# Editing a minibinder against a bacterial nucleoside 2-deoxyribosyltransferase

Target sequence: MKDNSKMVIYFAHPINTYNTELEKKLIVKIEQMFPSCFIENPNQEKHRKGYQKWKERTGNGMAYYFAEVLPFCNFGIYLPFRDGEWGAGVAGEAKFFVSRRGIPLVLTANANANIQLVFFKNIRILSVEETRERILSPY

Starting minibinder, 68 residues: MSSELKSFKREEERYEEKMKKVVDRLVELAKKNKDDLSEEQIKLIKLYFELQKEYKKFRREYKEFKKK

Structure prediction before any mutation:
Amino acid sequence: MKDNSKMVIYFAHPINTYNTELEKKLIVKIEQMFPSCFIENPNQEKHRKGYQKWKERTGNGMAYYFAEVLPFCNFGIYLPFRDGEWGAGVAGEAKFFVSRRGIPLVLTANANANIQLVFFKNIRILSVEETRERILSPY
Amino acid sequence: MSSELKSFKREEERYEEKMKKVVDRLVELAKKNKDDLSEEQIKLIKLYFELQKEYKKFRREYKEFKKK
């Protein structure tokens, strides 16, 4: 049932990690830490279609996530790039939760599948353009 | 008037106080723990979001009361 108290965890990660072994490893890790959670993964066809529809309609595909996905999630777990810098999209999703949930902290993952709670104010965020350059290469 | 209004306000404060205590502890632990989430952190994260679910339900009830 919908109200059976499952936590919905949004797994925010860069598109150059989609369908990789790292993505799989992190999903397993999240399930281990939060048994019985539901992981909302942006790497789904329904979300790709939603993003594209909103981009065509409004010029802003990310608005799909802010309107149709994130409001139904309890919190996020965020994967930055290997050097610790956050992609602009992932950072925007973190800000959505920080601004609405009253916690100044974010759950960050890394390539070693460690998940740590850190202060949002301490993250380093790439510009949109810098993010685009990063995702053109393998994670 | 309003013993009902006073009751809603007290319950609102109770939720906010509980959530603040959880947040304060998570902040404290985040300063100390540089590694993988501890069992205490996981427990507190779960508690916070359970409290948030209850608070949202409470806020709907309070909003409906205020419409009367």

The site on the target, nucleoside 2-deoxyribosyltransferase, included a hydrophobic surface formed by helix residue Met33, loop residue Phe34 and strand residues Phe75, Leu107, Ile115, Leu117 and Phe119. The target's Lys29 and Arg101 added positive charge. The binder met this site with its first two helices and the loop between them.

All structures and effects on binding described here were computed, not measured. Each design was made from the working design, meaning the best one so far, and compared with it. Residues below belong to the binder unless assigned to the target.

## Leu37Trp, Lys53Gln and Lys56Val

Loop residue Leu37 nestled among target Met33, Phe34, Leu107, Ile115 and Gln116, and its backbone hydrogen-bonded to that of target Ile115. In helix 2, Lys53 grazed target Ser5, and Lys56 lay near the like charge of target Arg101.

When these edits were introduced, predicted binding was far looser. Trp37 kept hydrophobic contacts but lost the backbone bond, and neighboring Asp36 lost its hold, including a salt bridge to target Lys29. Gln53 brushed target Asn74, while Val56 made no lasting contact. The bulky indole may have displaced the loop, outweighing any relief of charge repulsion.

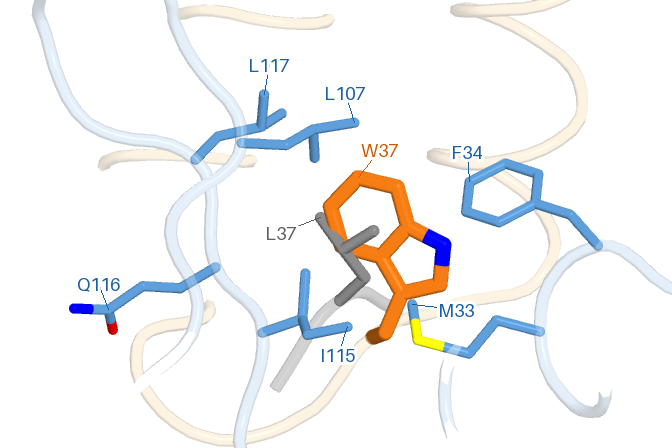
Leu37Trp with target Met33, Phe34 and Ile115, showing the old side chain in gray, the new in orange and target residues in blue. Here and below, any dashes link polar atoms that lie close in one sampled model; the text goes by what most predictions agree on, which may be fewer bonds.

## Lys31Arg and Phe49Glu

Lys31 in helix 1 rested on target Phe119, and Phe49 in helix 2 lay against target Asn74 and Phe75.

After these edits, predicted affinity was much lower. The binder could not be placed reliably, leaving its new contacts unknown. Because Lys31Arg preserved charge, the likelier cost was stripping water from a glutamate beside an aromatic ring.

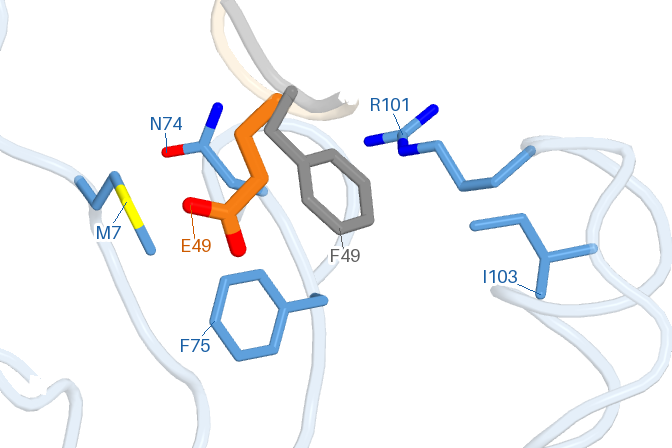
Phe49Glu overlaid on the earlier pose, with target Asn74 and Phe75.

## Val23Leu, Phe49His and Lys53Arg

Val23 in helix 1 only just reached target Gly102, Ile103 and Pro104. Phe49 contacted target Asn74 and Phe75, and Lys53 skimmed target Ser5.

Against the working design, this combination won on predicted binding, and all three edits were carried forward. Leu23 settled onto target Ile103 and Pro104, His49 kept a ring against target Phe75, and Arg53 touched target Met7 while hydrogen-bonding to the backbone of target Asp3. Lys46 also gained a hydrogen bond to target Ser36, and Glu50 met target Met7. Longer reach at positions 23 and 53 plausibly helped, though no edit was isolated.

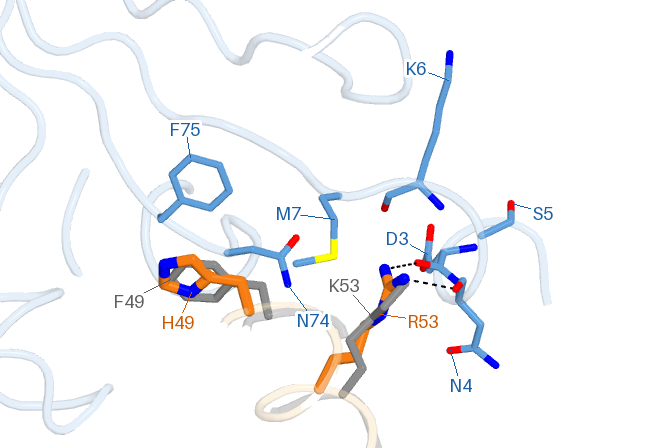
Lys53Arg and Phe49His with target Asp3, Met7 and Phe75.

## Leu37Met and Ile42Val

Leu37 sat in its hydrophobic patch, now also touching target Leu117. Ile42 in helix 2 leaned on target Met33 and Phe34.

Under these edits, modelled binding was far worse, and no dependable placement emerged. Both changes were chemically mild, so the size of the loss was hard to explain. Flexible methionine may have filled the patch less snugly than branched leucine.

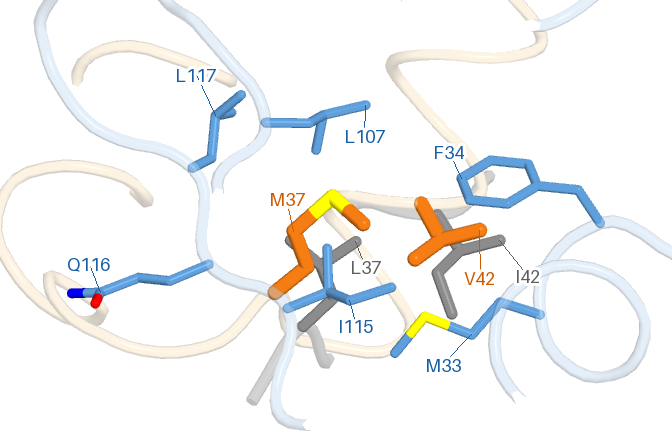
Leu37Met and Ile42Val overlaid on the earlier pose, with target Met33, Phe34 and Leu107.

## Leu37Glu, Gln41Tyr and Tyr48Leu

Leu37 occupied the patch around target Phe34. In helix 2, Gln41 grazed target Leu117, while Tyr48 lay on target Ile103 and hydrogen-bonded to the backbone of target Arg101.

My read on the prediction was a large loss in affinity. The binding geometry was unresolved, but glutamate would have put charge among nonpolar groups, and Leu48 had no hydroxyl to offer the target backbone.

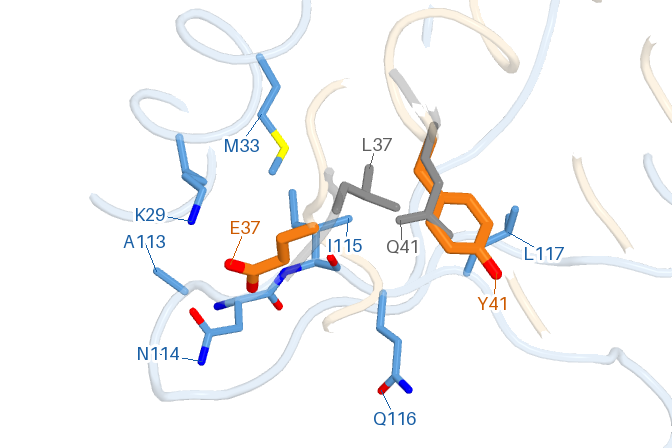
Leu37Glu and Gln41Tyr overlaid on the earlier pose, with target Met33, Ile115 and Leu117.

## Leu26Ala and Lys57Gln

Leu26 in helix 1 pressed against target Leu117, whereas Lys57 in helix 2 had no regular partner.

In the model, this variant looked like a far worse binder than the working design and had no trustworthy pose. Trimming Leu26 to a methyl group probably removed hydrophobic support for helix 1.

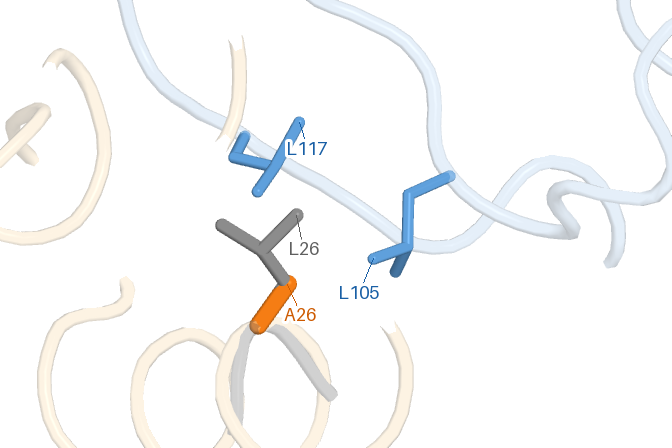
Leu26Ala overlaid on the earlier pose, with target Leu105 and Leu117.

## Ala30Trp and Ile45Leu

Ala30 in helix 1 sat against target Leu117. Ile45 in helix 2 touched target Phe34, Phe75 and Leu107.

With these edits in place, expected binding was much looser, and the binder's position was uncertain. Tryptophan may not have fitted where alanine already reached the target, although leucine's different branching could also have mattered.

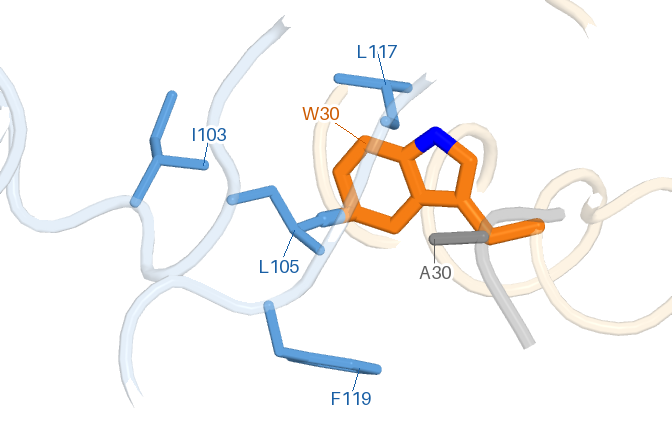
Ala30Trp with target Leu105, Leu117 and Phe119.

## Leu37Asn and His49Gln

Leu37 lay among target Met33, Phe34 and Leu107, and the His49 ring rested on target Phe75.

After these edits, computed affinity was far lower, with no reliable arrangement to inspect. Asparagine is close to leucine in size, suggesting that polarity was unwelcome in this patch, though losing the histidine ring may have contributed.

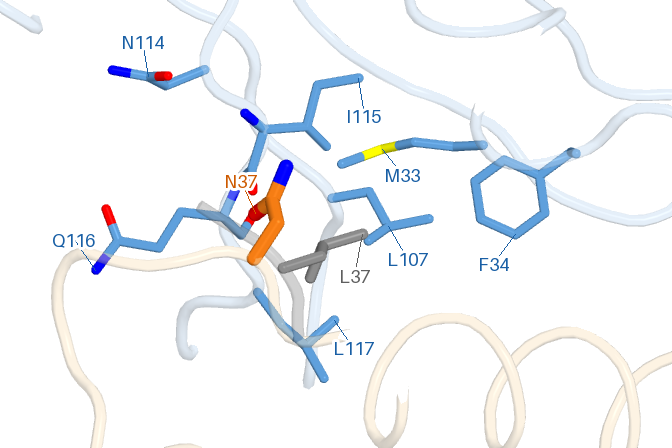
Leu37Asn overlaid on the earlier pose, with target Phe34, Leu107 and Ile115.

## Asp35Thr and Leu37Phe

In the loop, Asp35 lightly touched target Ile115 and Gln116, while Leu37 both filled its patch and bonded to the backbone of target Ile115.

Against the working design, the pair lost on predicted binding. Thr35 remained peripheral. Phe37 kept most hydrophobic contacts but not the backbone bond. Also gone were Lys34's backbone hydrogen bond with target Gln116 and Asp36's salt bridge. As with tryptophan, a large ring seemed to unsettle the loop.

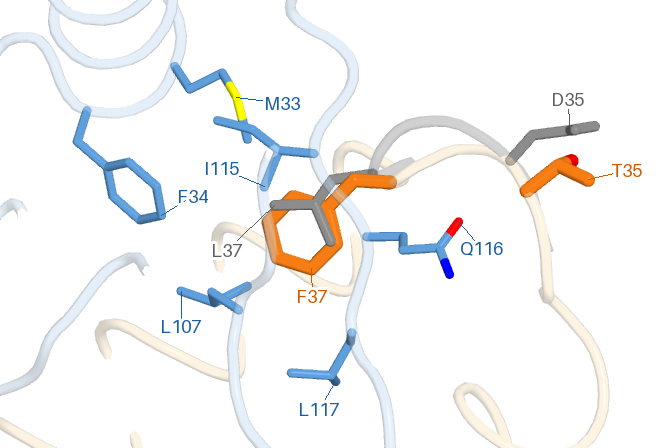
Leu37Phe and Asp35Thr with target Phe34, Ile115 and Gln116.

## Ile45Val and Lys57Trp

Ile45 contacted target Phe34, Phe75 and Leu107, and Lys57 had no persistent contact.

Under these edits, predicted binding was essentially unaffected, and neither was kept. Val45 reached the same partners, perhaps because it shares isoleucine's beta branching. Trp57 lay against target Met1 and hydrogen-bonded to its backbone, but holding a potentially mobile chain end may have been worth little.

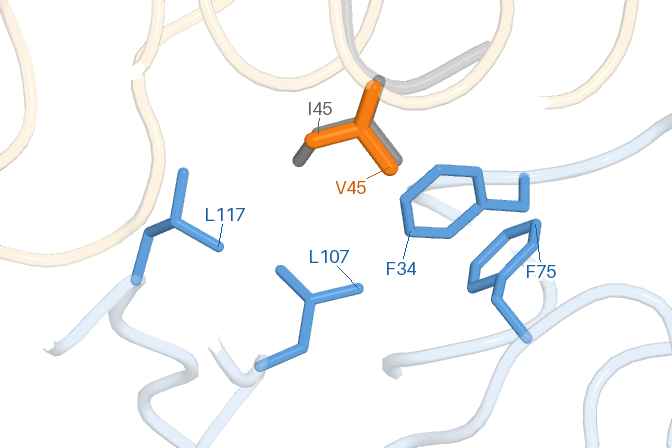
Ile45Val with target Phe34, Phe75 and Leu107.

## Leu26Ile, Leu37Arg and Tyr48Phe

Leu26 touched target Leu117, Leu37 filled the adjoining patch, and Tyr48 engaged target Ile103 and the backbone of target Arg101.

I read this prediction as a steep drop in affinity. No credible pose was found. Burying arginine's charge and removing tyrosine's hydroxyl were both plausible costs, inseparable from the change of shape at position 26.

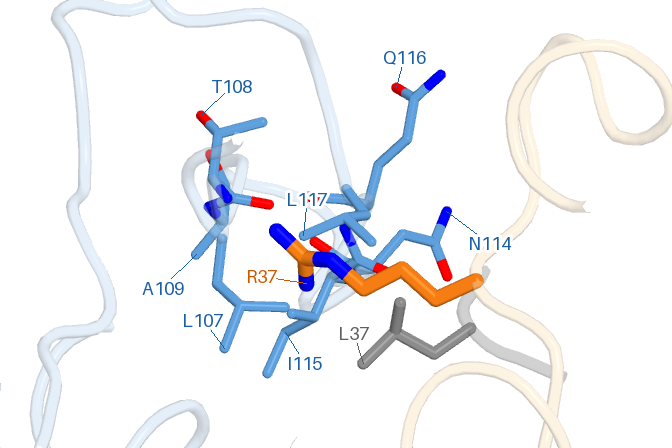
Leu37Arg overlaid on the earlier pose, with target Leu107, Ile115 and Leu117.

## Lys34Arg, Ile42Val and Arg53Glu

Loop residue Lys34 made a backbone hydrogen bond with target Gln116, and Ile42 touched target Met33 and Phe34. Arg53 engaged target Met7 and the backbone of target Asp3.

This variant looked, by prediction, like a much worse binder and could not be positioned with confidence. Glutamate cannot donate arginine's hydrogen bonds and might have been repelled by target Asp3, although the other edits could have shared the blame.

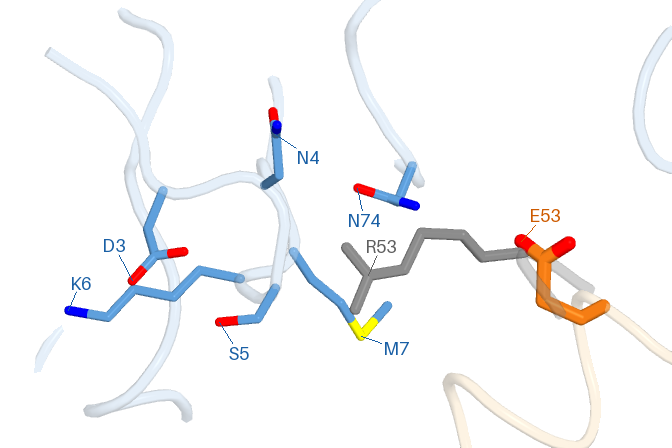
Arg53Glu with target Asp3, Ser5 and Met7.

## Lys31Glu and Asp36Asn

Lys31 lay on target Phe119. Asp36 formed a salt bridge with target Lys29, touched target Asn114 and hydrogen-bonded to the backbone of target Ile115.

When these edits went in, predicted binding held about steady, so the working design stood. Glu31 still touched target Phe119. Asn36 lost the salt bridge but kept the other contacts and added a hydrogen bond to target Asn114, which may have compensated.

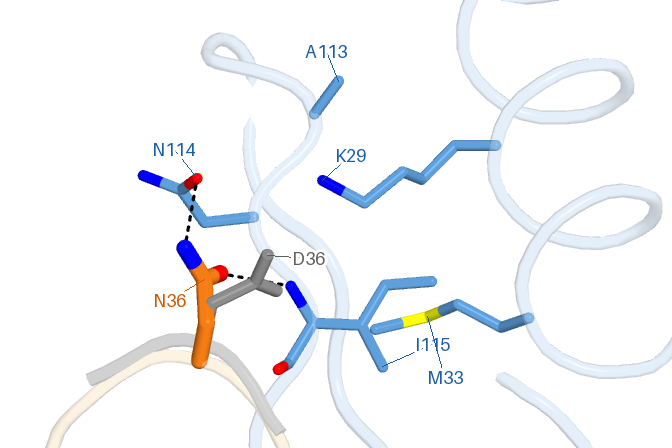
Asp36Asn with target Lys29, Asn114 and Ile115.

## Gln52Tyr and Arg53Trp

Gln52 in helix 2 lay along target Arg101 and hydrogen-bonded to its backbone. Arg53 reached target Asp3 and Met7.

After these edits, modelled affinity was about the same, and they were not adopted. Tyr52 touched target Arg100 and Arg101, bonding to the former's backbone. Trp53 found no stable partner, while His49 gained target Met7. The gains and losses may have cancelled.

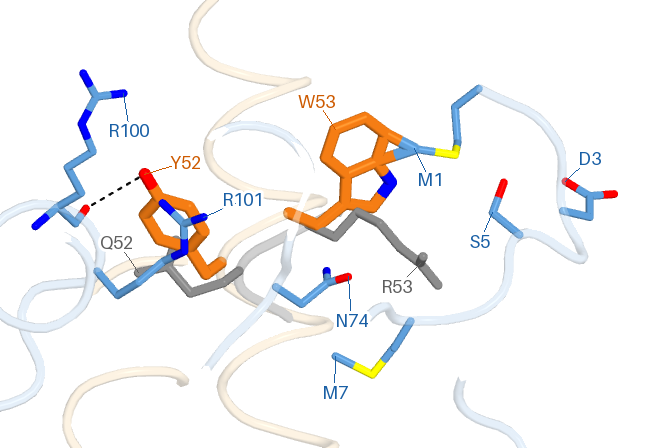
Arg53Trp and Gln52Tyr with target Met7, Arg100 and Arg101.

## Val27Asp, Ile45Leu and Arg53Ala

Val27 in helix 1 touched target Phe119, Ile45 spanned target Phe34, Phe75 and Leu107, and Arg53 held target Asp3 and Met7.

Against the working design, this set lost heavily on predicted binding. Asp27 stayed against target Phe119, Leu45 retained only target Leu107, and Ala53 fell out of contact. A charge beside an aromatic ring and thinner packing along helix 2 probably combined to cause the loss.

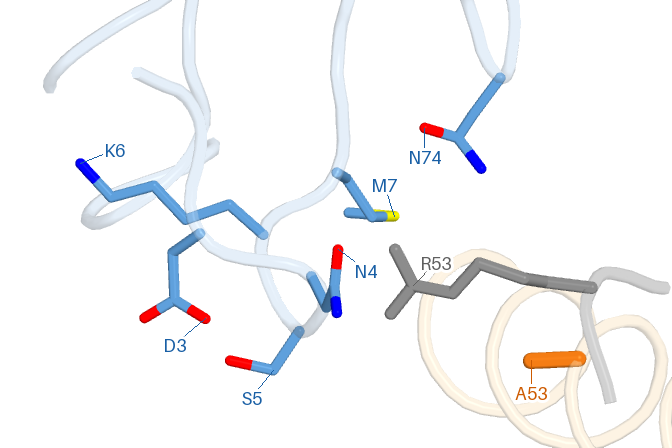
Arg53Ala with target Asp3, Ser5 and Met7.

## Tyr48Lys and Arg53Met

Tyr48 and Arg53 hydrogen-bonded to the target backbone at Arg101 and Asp3, respectively, and rested on target Ile103 and Met7.

Under these edits, computed binding was worse. Lys48 still touched target Ile103, and Met53 merely brushed target Asn4 and Asn74. His49 left target Phe75 for target Ser5 and Met7, which apparently did not make up for the lost backbone bonds.

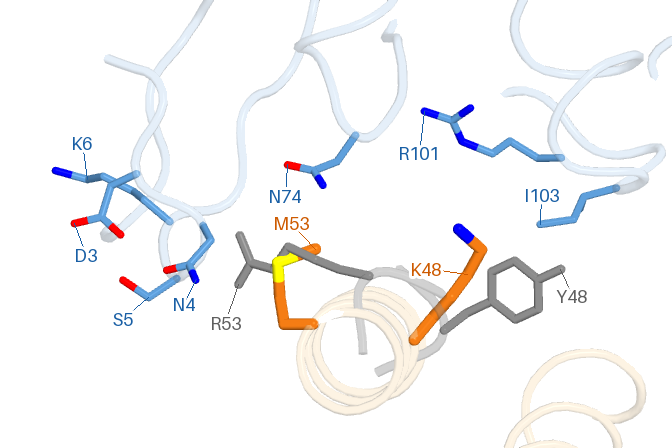
Arg53Met and Tyr48Lys with target Asp3, Arg101 and Ile103.

## Leu37Lys and Glu50Val

Leu37 sat in the patch around target Phe34 and Leu107, and Glu50 in helix 2 touched target Met7.

My reading was a large loss in predicted affinity, with the binder's placement left in doubt. Lysine, like glutamate and arginine before it, probably paid a penalty for bringing charge into nonpolar surroundings.

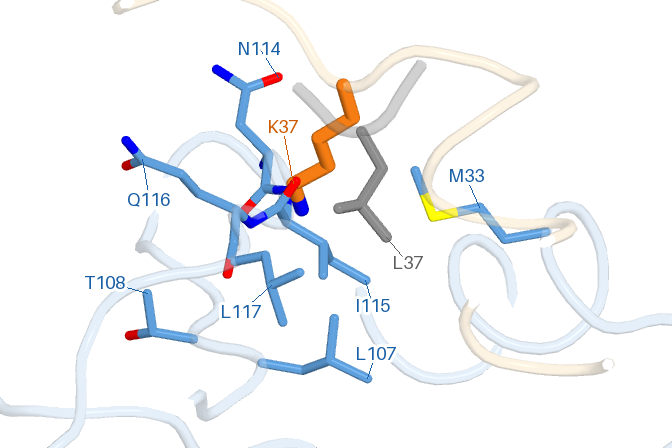
Leu37Lys overlaid on the earlier pose, with target Met33, Leu107 and Ile115.

## Tyr48Ile and Lys57Asn

Tyr48 rested on target Ile103 and bonded to the backbone of target Arg101. Lys57 made no sustained contact.

The modelled variant looked like a far worse binder. Ile48 scarcely reached target Ile103, and the binder shifted, losing contacts with target Pro104, Gln116 and Phe119. Since Asn57 also lacked a partner, removing the tyrosine was the likelier cause.

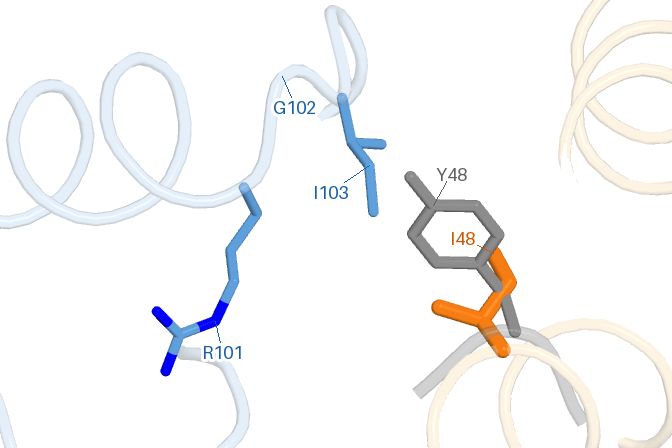
Tyr48Ile with target Arg101, Gly102 and Ile103.

## Asp35Gly and Ile42Ala

Asp35 skimmed target Ile115 and Gln116, and Ile42 pressed on target Met33 and Phe34.

When these edits were introduced, predicted binding was tighter, and both were kept. Gly35 still made only glancing contact, and Ala42 retained target Phe34. Ile45 gained target Leu117, while Lys46 moved from target Phe34 to target Met7 and Cys37. Glycine may have eased the loop's turn, or alanine may have let helix 2 settle more comfortably.

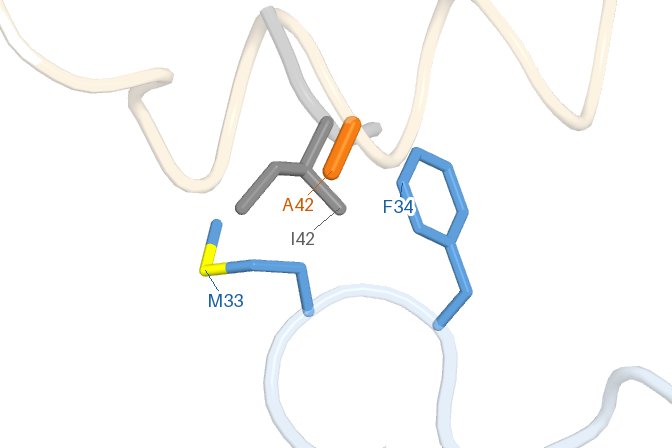
Ile42Ala with target Met33 and Phe34.

## The resulting design

The best design overall carried Val23Leu, Asp35Gly, Ile42Ala, Phe49His and Lys53Arg. It was predicted to bind better than the start, through a confidently modelled interface.

Final sequence: MSSELKSFKREEERYEEKMKKVLDRLVELAKKNKGDLSEEQAKLIKLYHELQREYKKFRREYKEFKKK

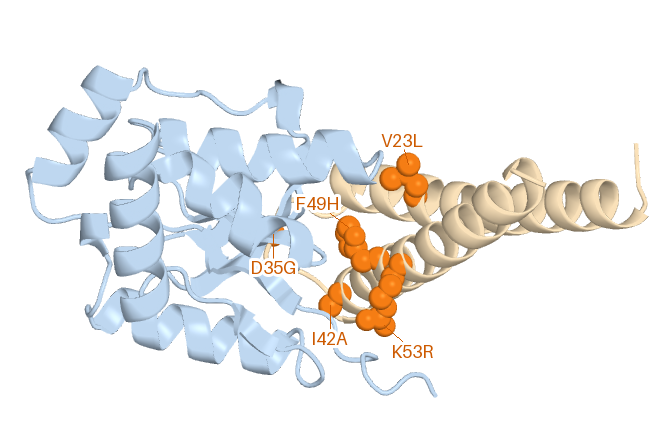
The whole final complex, with the target in pale blue, the binder in pale orange and side chains that differ from the start as orange spheres.

## What this target wants from a binder

Because edits always came in groups, preferences at single positions remained inferences. The predictions favored a hydrophobic center built on Leu37 and a beta-branched residue at position 45, both facing target Phe34 and Leu107. Every design that replaced Leu37 fared worse, whether with an aromatic, polar, charged or methionine side chain. Along helix 1, they favored nonpolar Leu23, Leu26 and Val27 and a small Ala30, covering target Ile103, Pro104, Leu117 and Phe119.

Around that center, they favored side chains that hydrogen-bond to the target backbone: Tyr48 at target Arg101 and Gly102, His49 at target Asn74 with its ring on target Phe75, and Arg53, which finally engaged target Asn4, Ser5 and Lys6. Positions 31, 36, 52 and 57 tolerated some change, as did position 53 alongside Tyr52, and small residues at 35 and 42 did well together.

The predictions argued against charge on the hydrophobic surface, extra bulk at positions 30 and 37, leucine at 45, and giving up Leu26 or Tyr48.